# Mutations at the interface of a minibinder and a DUF2171 protein

The target is a DUF2171 domain-containing protein from Deinococcus. Its site combines strands, which present hydrophobic side chains and a histidine, with loops rich in acidic residues.

Target sequence: MELDNDLVSGLPIICADDFIHGHAESVESEYLVTTPMEDGQRHFIPLNVVDHVDDGVYLNITSDELQQLL

The binder has 79 residues and meets this site through the first two of its three helices and the loop between them.

Starting design: MSEEKRRQFEKIRRYLRLAKQELKRSPSYNNVASVMQYLEKILKEVRELDEESRRELYPLIREVVEVAERVLEELARRQ

All structures and binding outcomes described here are computed predictions, not measurements. Each round mutates the incumbent, the best design so far, and is judged against it.

## The middle of helix 1

In round 1, L18F is predicted to bind more weakly and is not kept. The binder's Leu18 rests against target Asp18 and Ile20, whereas phenylalanine lies against Ile20, Gly22 and His23 in a shifted pose. Binder Lys11 switches its salt bridge from target Asp54 to Asp55, and binder Arg14 loses its hydrogen bond to target Tyr58. The larger ring seems to fit only by displacing the helix.

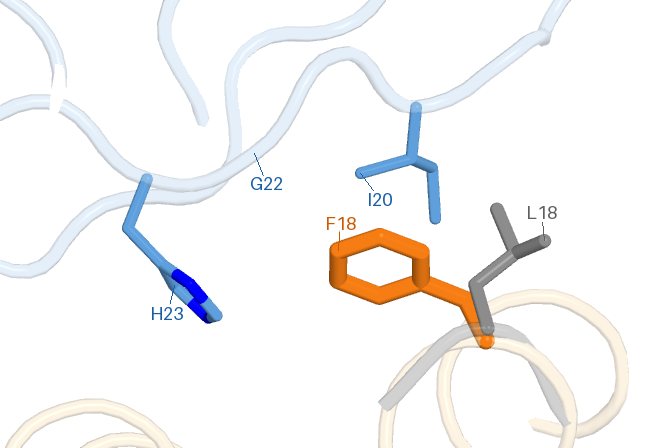
L18F beside target Ile20, Gly22 and His23, with the old binder laid onto the new pose (old side chain gray, new orange, target residues blue). Here and below, any dashes link polar atoms that lie close in one sampled model; some don't hold up in repeat predictions, and the text doesn't count them.

Round 2, L18I/V35I, scores far below the incumbent. No reliable bound arrangement emerges. Isoleucine branches closer to the backbone than leucine and may fit poorly against target Ile20. However, binder Val35, which grazes target His23 from helix 2, also grows, so neither mutation can be blamed alone.

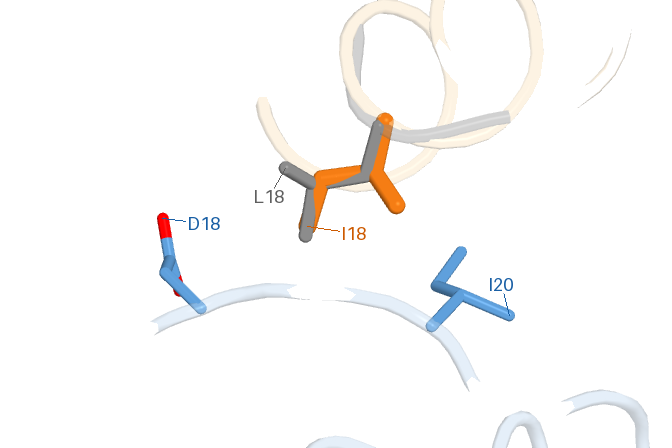
L18I laid onto the earlier design's pose, with target Asp18 and Ile20.

Q21Y, in round 3, is predicted to be very harmful. Tyrosine leans on target Phe19 as the binder's glutamine does, and binder Glu22 even gains packing against target Ile20. These contacts do not explain the large loss.

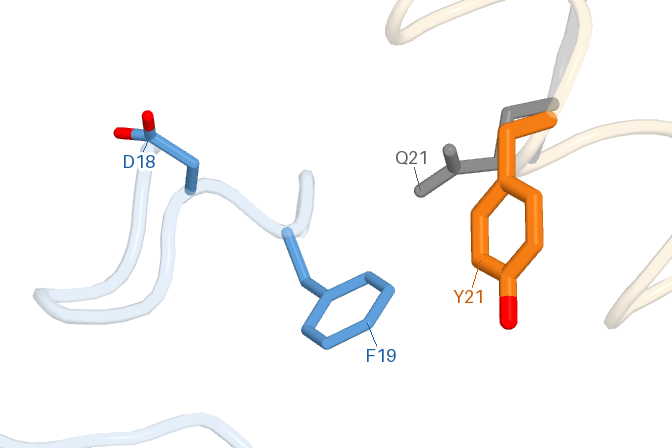
Q21Y with target Asp18 and Phe19.

In round 4, L18V/V35M is predicted to bind much more weakly. The binder can no longer be placed with confidence. Valine may be too short to preserve leucine's contact with target Asp18 and Ile20, although the longer methionine near target His23 could also contribute.

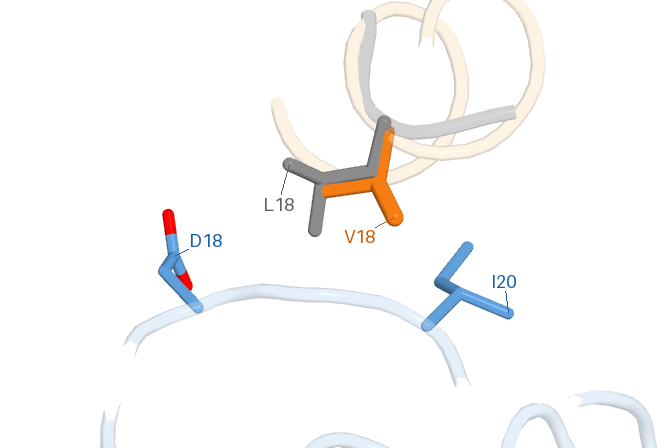
L18V superimposed on the earlier pose, beside target Asp18 and Ile20.

Round 5 brings K11M/R14N/L18K/A19L, which scores far below the incumbent. The complex becomes uncertain. These helix 1 mutations remove the charges that pair with target Asp54 and Asp18, and put both a lysine and a bulkier residue at binder position 19 beside target Ile20. Lost salt bridges and disturbed hydrophobic packing are both plausible causes.

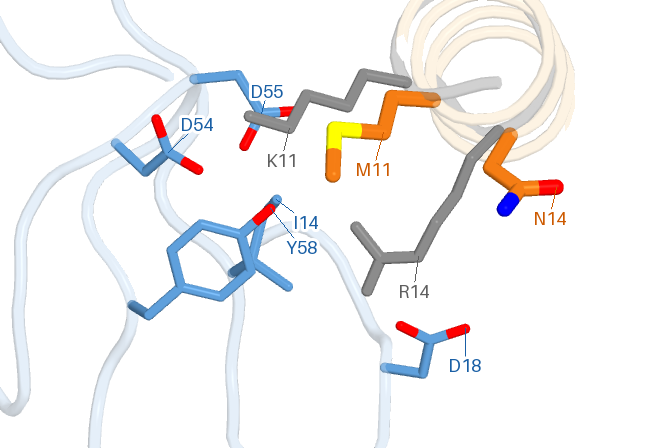
K11M and R14N laid onto the earlier pose, with target Ile14, Asp18, Asp54, Asp55 and Tyr58.

## Helices 1 and 2 around target His23 and Asp55

In round 6, Y38P is predicted to be strongly harmful. The binder's Tyr38, on helix 2, covers target Gly10, Leu11, Pro12 and His23 and hydrogen-bonds to the backbone of Asp55. With proline, no dependable pose remains. Proline lacks the amide hydrogen that a helix needs, so distortion of helix 2 may matter more than loss of the ring.

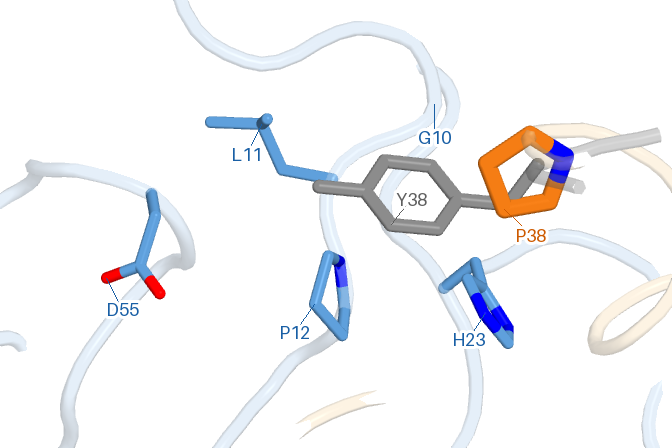
Y38P overlaid on the earlier pose, with target Gly10, Leu11, Pro12, His23 and Asp55.

Round 7, Q8M/K11R/N31S/Y38R, scores about level with the starting design, which remains the incumbent. Binder Arg38 only brushes the tyrosine's former partners, and binder Arg11 touches target Asp55 without bridging to Asp54. Neither Met8 nor Ser31 of the binder holds a steady contact. Meanwhile, binder Glu22 gains packing against target Ile20 and a hydrogen bond to the Gly22 backbone, which may offset the losses.

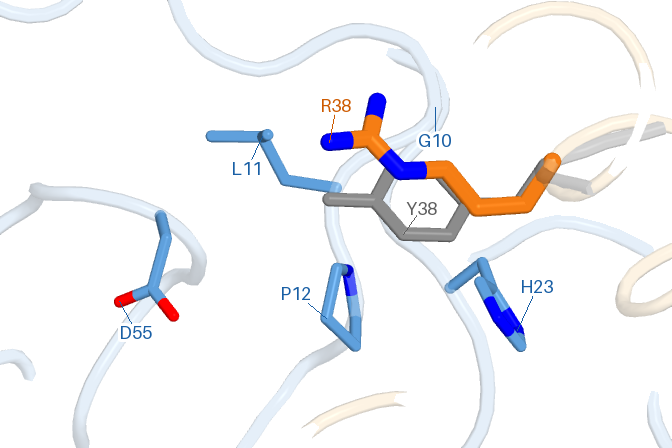
Y38R with target Gly10, Leu11, Pro12, His23 and Asp55.

In round 8, K11R/E22Y is predicted to bind much more tightly and becomes the incumbent. Binder Arg11 keeps lysine's salt bridge to target Asp54 and its contact with Asp55. Further along helix 1, where glutamate hardly reaches target Ile20, Tyr22 packs against it and hydrogen-bonds to the target's Gly22 backbone. Binder Asn31 gains a hydrogen bond to target Glu38, and binder Ser34 redirects its own from target Thr35 to His23. A neutral ring plausibly suits this hydrophobic spot on an acidic target better than a carboxylate, but the two mutations are not separated.

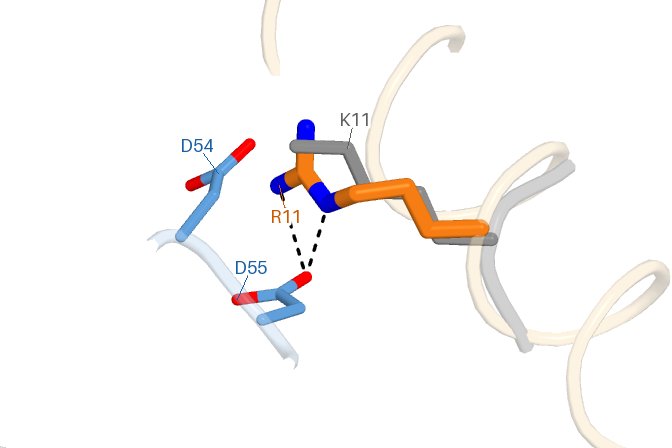
K11R with target Asp54 and Asp55.

L18R/Y22Q, in round 9, scores far below the new incumbent. Its placement on the target is unreliable. Two binder side chains that cover target Ile20 become charged or more polar, which probably leaves that surface poorly matched, even though the acidic target Asp18 lies near the arginine.

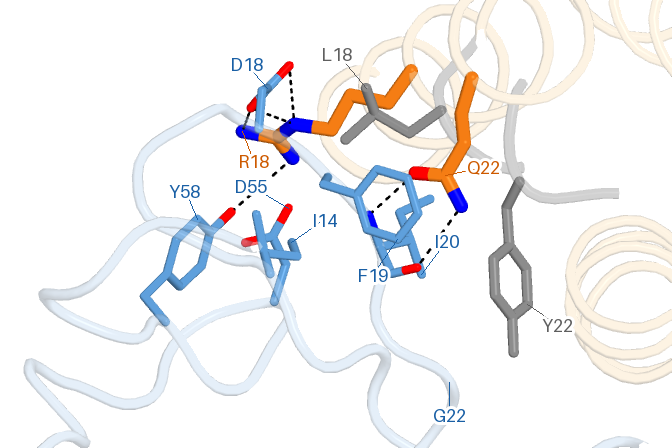
L18R/Y22Q with target Ile14, Asp18, Phe19, Ile20, Gly22, Asp55 and Tyr58.

Round 10 tests Y38R alone, which is predicted to be helpful and is carried forward. Binder Arg38 lies against target His23 but gives up the tyrosine's broader packing and its hydrogen bond to the target's Asp55 backbone. The contacts therefore do not account for the gain. Longer-range attraction to the acidic target is one possibility.

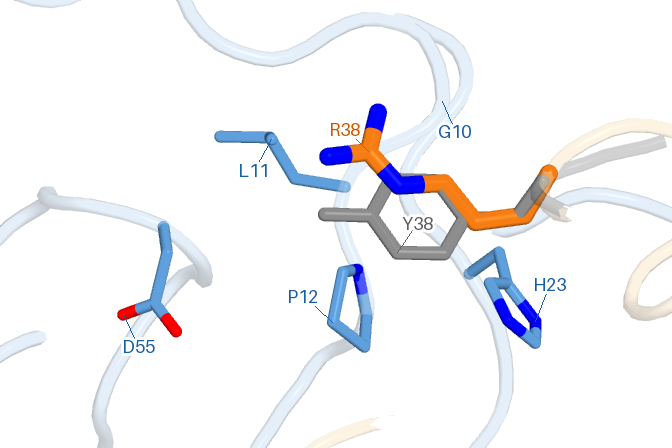
Y38R beside target Gly10, Leu11, Pro12, His23 and Asp55.

## The connecting loop and its flanking helices

In round 11, R11N/S26V/N31T/V71I scores above the incumbent and replaces it. Binder Asn11 retains contact with target Asp55 but not the salt bridge to Asp54. In the binder's loop, Val26 settles against target Glu38, which serine only skims, while binder Thr31 loses asparagine's hydrogen bond to that glutamate. Ile71, on binder helix 3, has no steady target contact. Elsewhere, binder Leu18 gains packing against target Ile14, and binder Arg25 gains a hydrogen bond to the target's Ile20 backbone. These additions may outweigh the lost polar contacts, but no single mutation earns the credit.

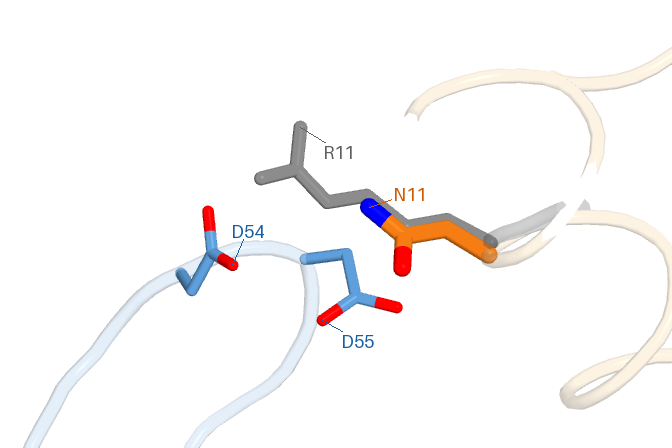
R11N with target Asp54 and Asp55.

Round 12, L18V/Y22G, is predicted to bind far more weakly. In the incumbent, binder Leu18 and Tyr22 together span target Ile14, Asp18, Ile20, Gly22 and His23, whereas the variant finds no well-defined pose. Shortening one side chain and deleting the other probably strips away much of that packing, and glycine may also loosen helix 1.

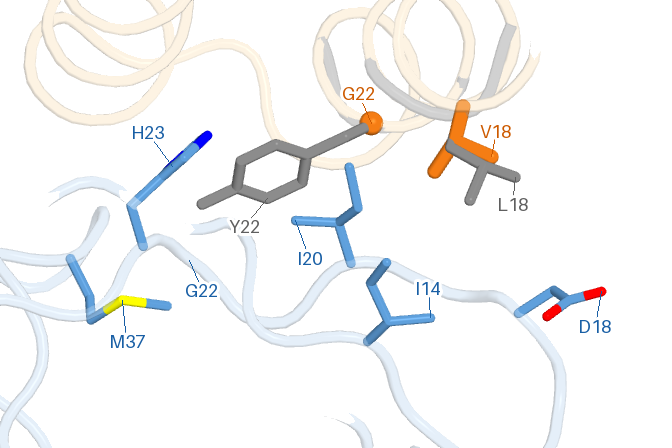
L18V/Y22G laid onto the earlier pose, with target Ile14, Asp18, Ile20, Gly22, His23 and Met37.

R25V, in round 13, is predicted to be very harmful. Binder Arg25, at the end of helix 1, lies along target Phe19 and donates a hydrogen bond to the Ile20 backbone. Valine has neither that reach nor a side-chain donor, which may be why no trustworthy complex results.

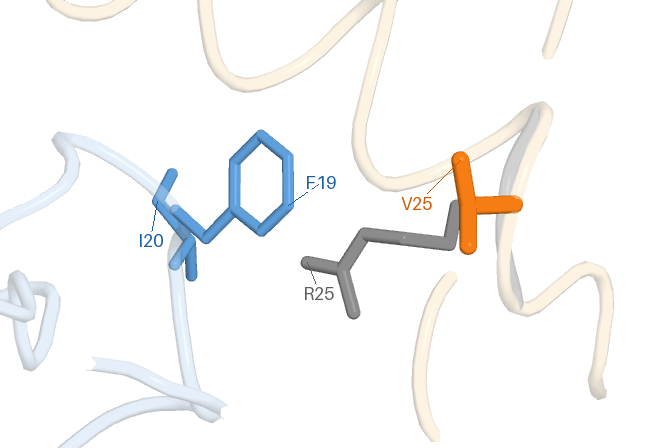
R25V superimposed on the earlier pose, with target Phe19 and Ile20.

## Helices 1 and 2 against the target's loops

In round 14, R14F scores below the incumbent. By now binder Arg14 forms its salt bridge with target Asp55 rather than Asp18, while still hydrogen-bonding to target Tyr58. Phenylalanine can do neither and makes only glancing contact with target Ile14, Asp18 and Tyr58. This helix 1 position appears to prefer a charged donor to a nonpolar ring.

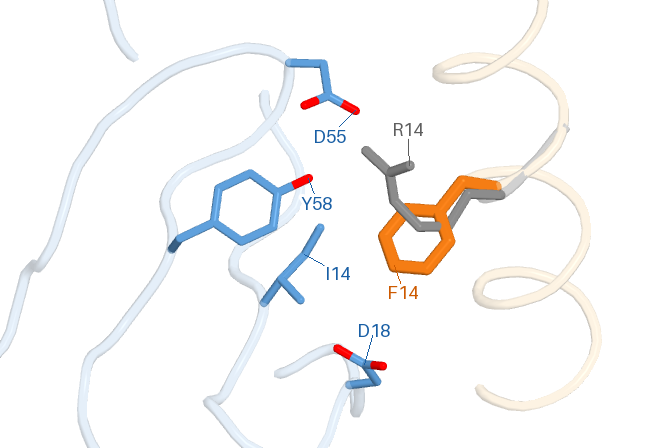
R14F with target Ile14, Asp18, Asp55 and Tyr58.

Round 15 introduces N11G/L18V/R25N/N30M, which is predicted to bind much more weakly. The bound geometry is unresolved. Three helix 1 side chains that touch the target shrink or vanish. On helix 2, methionine cannot reproduce the hydrogen bond from binder Asn30 to the backbone of target Met37. Any of these losses could contribute.

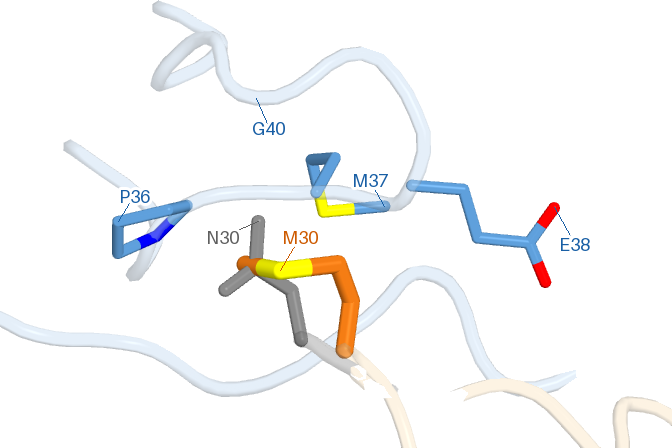
N30M with target Pro36, Met37, Glu38 and Gly40.

Y15K/L18Y/R25M/N30S, in round 16, scores far below the incumbent. Again no convincing pose appears. Lysine replaces binder Tyr15, which packs against target Pro12 and Ile20 and hydrogen-bonds to His23. The binder also takes on a bulky ring at position 18, loses its donor at 25 and has less reach at 30, so the cause cannot be narrowed to one site.

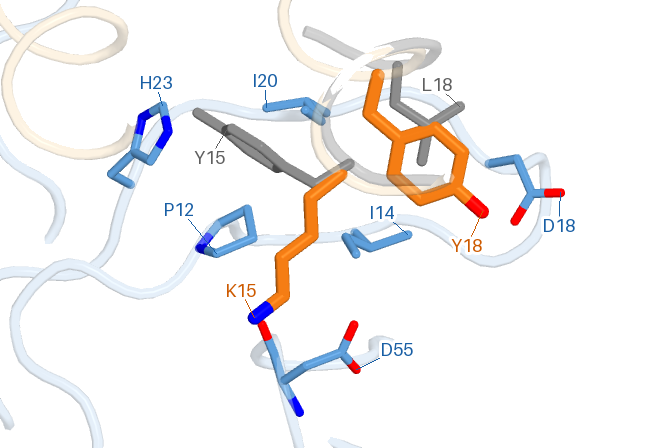
Y15K and L18Y laid onto the earlier pose, with target Pro12, Ile14, Asp18, Ile20, His23 and Asp55.

In round 17, N30Q/V35L is predicted to be strongly harmful. Binder Gln30 still touches target Pro36 and Met37 but lacks asparagine's hydrogen bond to the Met37 backbone. Binder Leu35, like valine, scarcely meets target His23, and binder Leu18 loses contact with target Ile14. An extra methylene may carry the amide past its partner, although an effect of position 35 cannot be excluded.

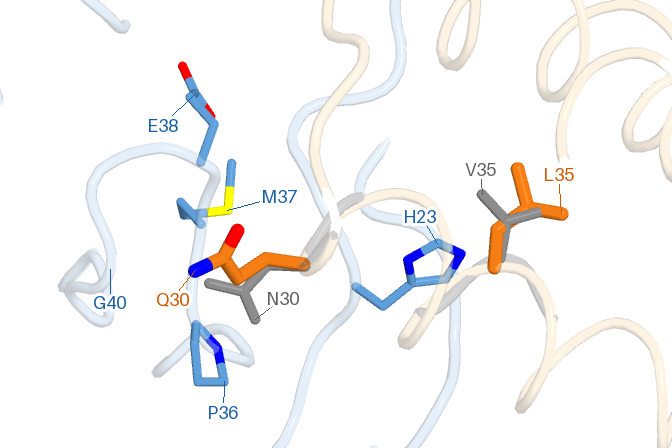
N30Q/V35L with target His23, Pro36, Met37, Glu38 and Gly40.

## The interface as a whole

The best design is the incumbent from round 11, which is predicted to bind far more tightly than the start and has a confidently modelled interface. Its net mutations are K11N/E22Y/S26V/N31T/Y38R/V71I.

Final design: MSEEKRRQFENIRRYLRLAKQYLKRVPSYNTVASVMQRLEKILKEVRELDEESRRELYPLIREVVEVAERILEELARRQ

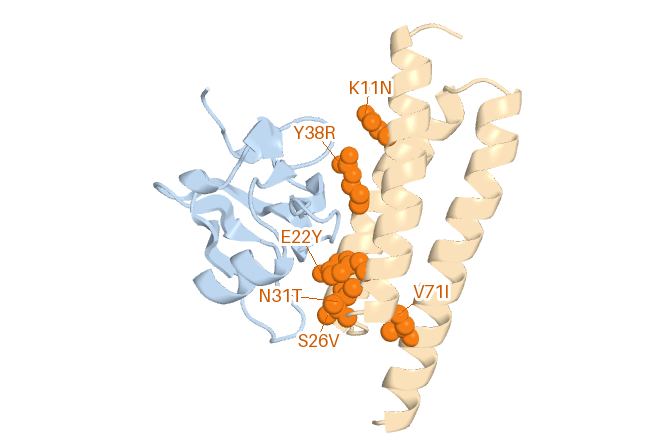
The final complex, with the target pale blue, the binder pale orange and side chains that differ from the start as orange spheres.

The predictions favor a binder whose helix 1 surrounds target Ile20 with Tyr15, Leu18 and Tyr22, the tyrosines also hydrogen-bonding to target His23 and the Gly22 backbone. Around this patch they favor long, basic binder side chains: Arg25 for target Phe19 and the Ile20 backbone, Arg14 for target Asp55 and Tyr58, and Arg38 for target Pro12 and His23. Binder position 11 need not be charged in the final design, where binder Arg7 pairs with target Asp54. Valine is accommodated at binder position 26 beside target Glu38, and the short amide of binder Asn30 appears to suit the target's Met37 backbone.

The predictions disfavor phenylalanine at binder positions 14 and 18, tyrosine at 21, valine at 25 and proline at 38, each tested alone. Every variant that replaces the binder's Leu18, Tyr22, Asn30 or Val35 also scores below its incumbent. Most of that evidence comes from combined mutations, but it argues for caution even with conservative substitutions at these positions.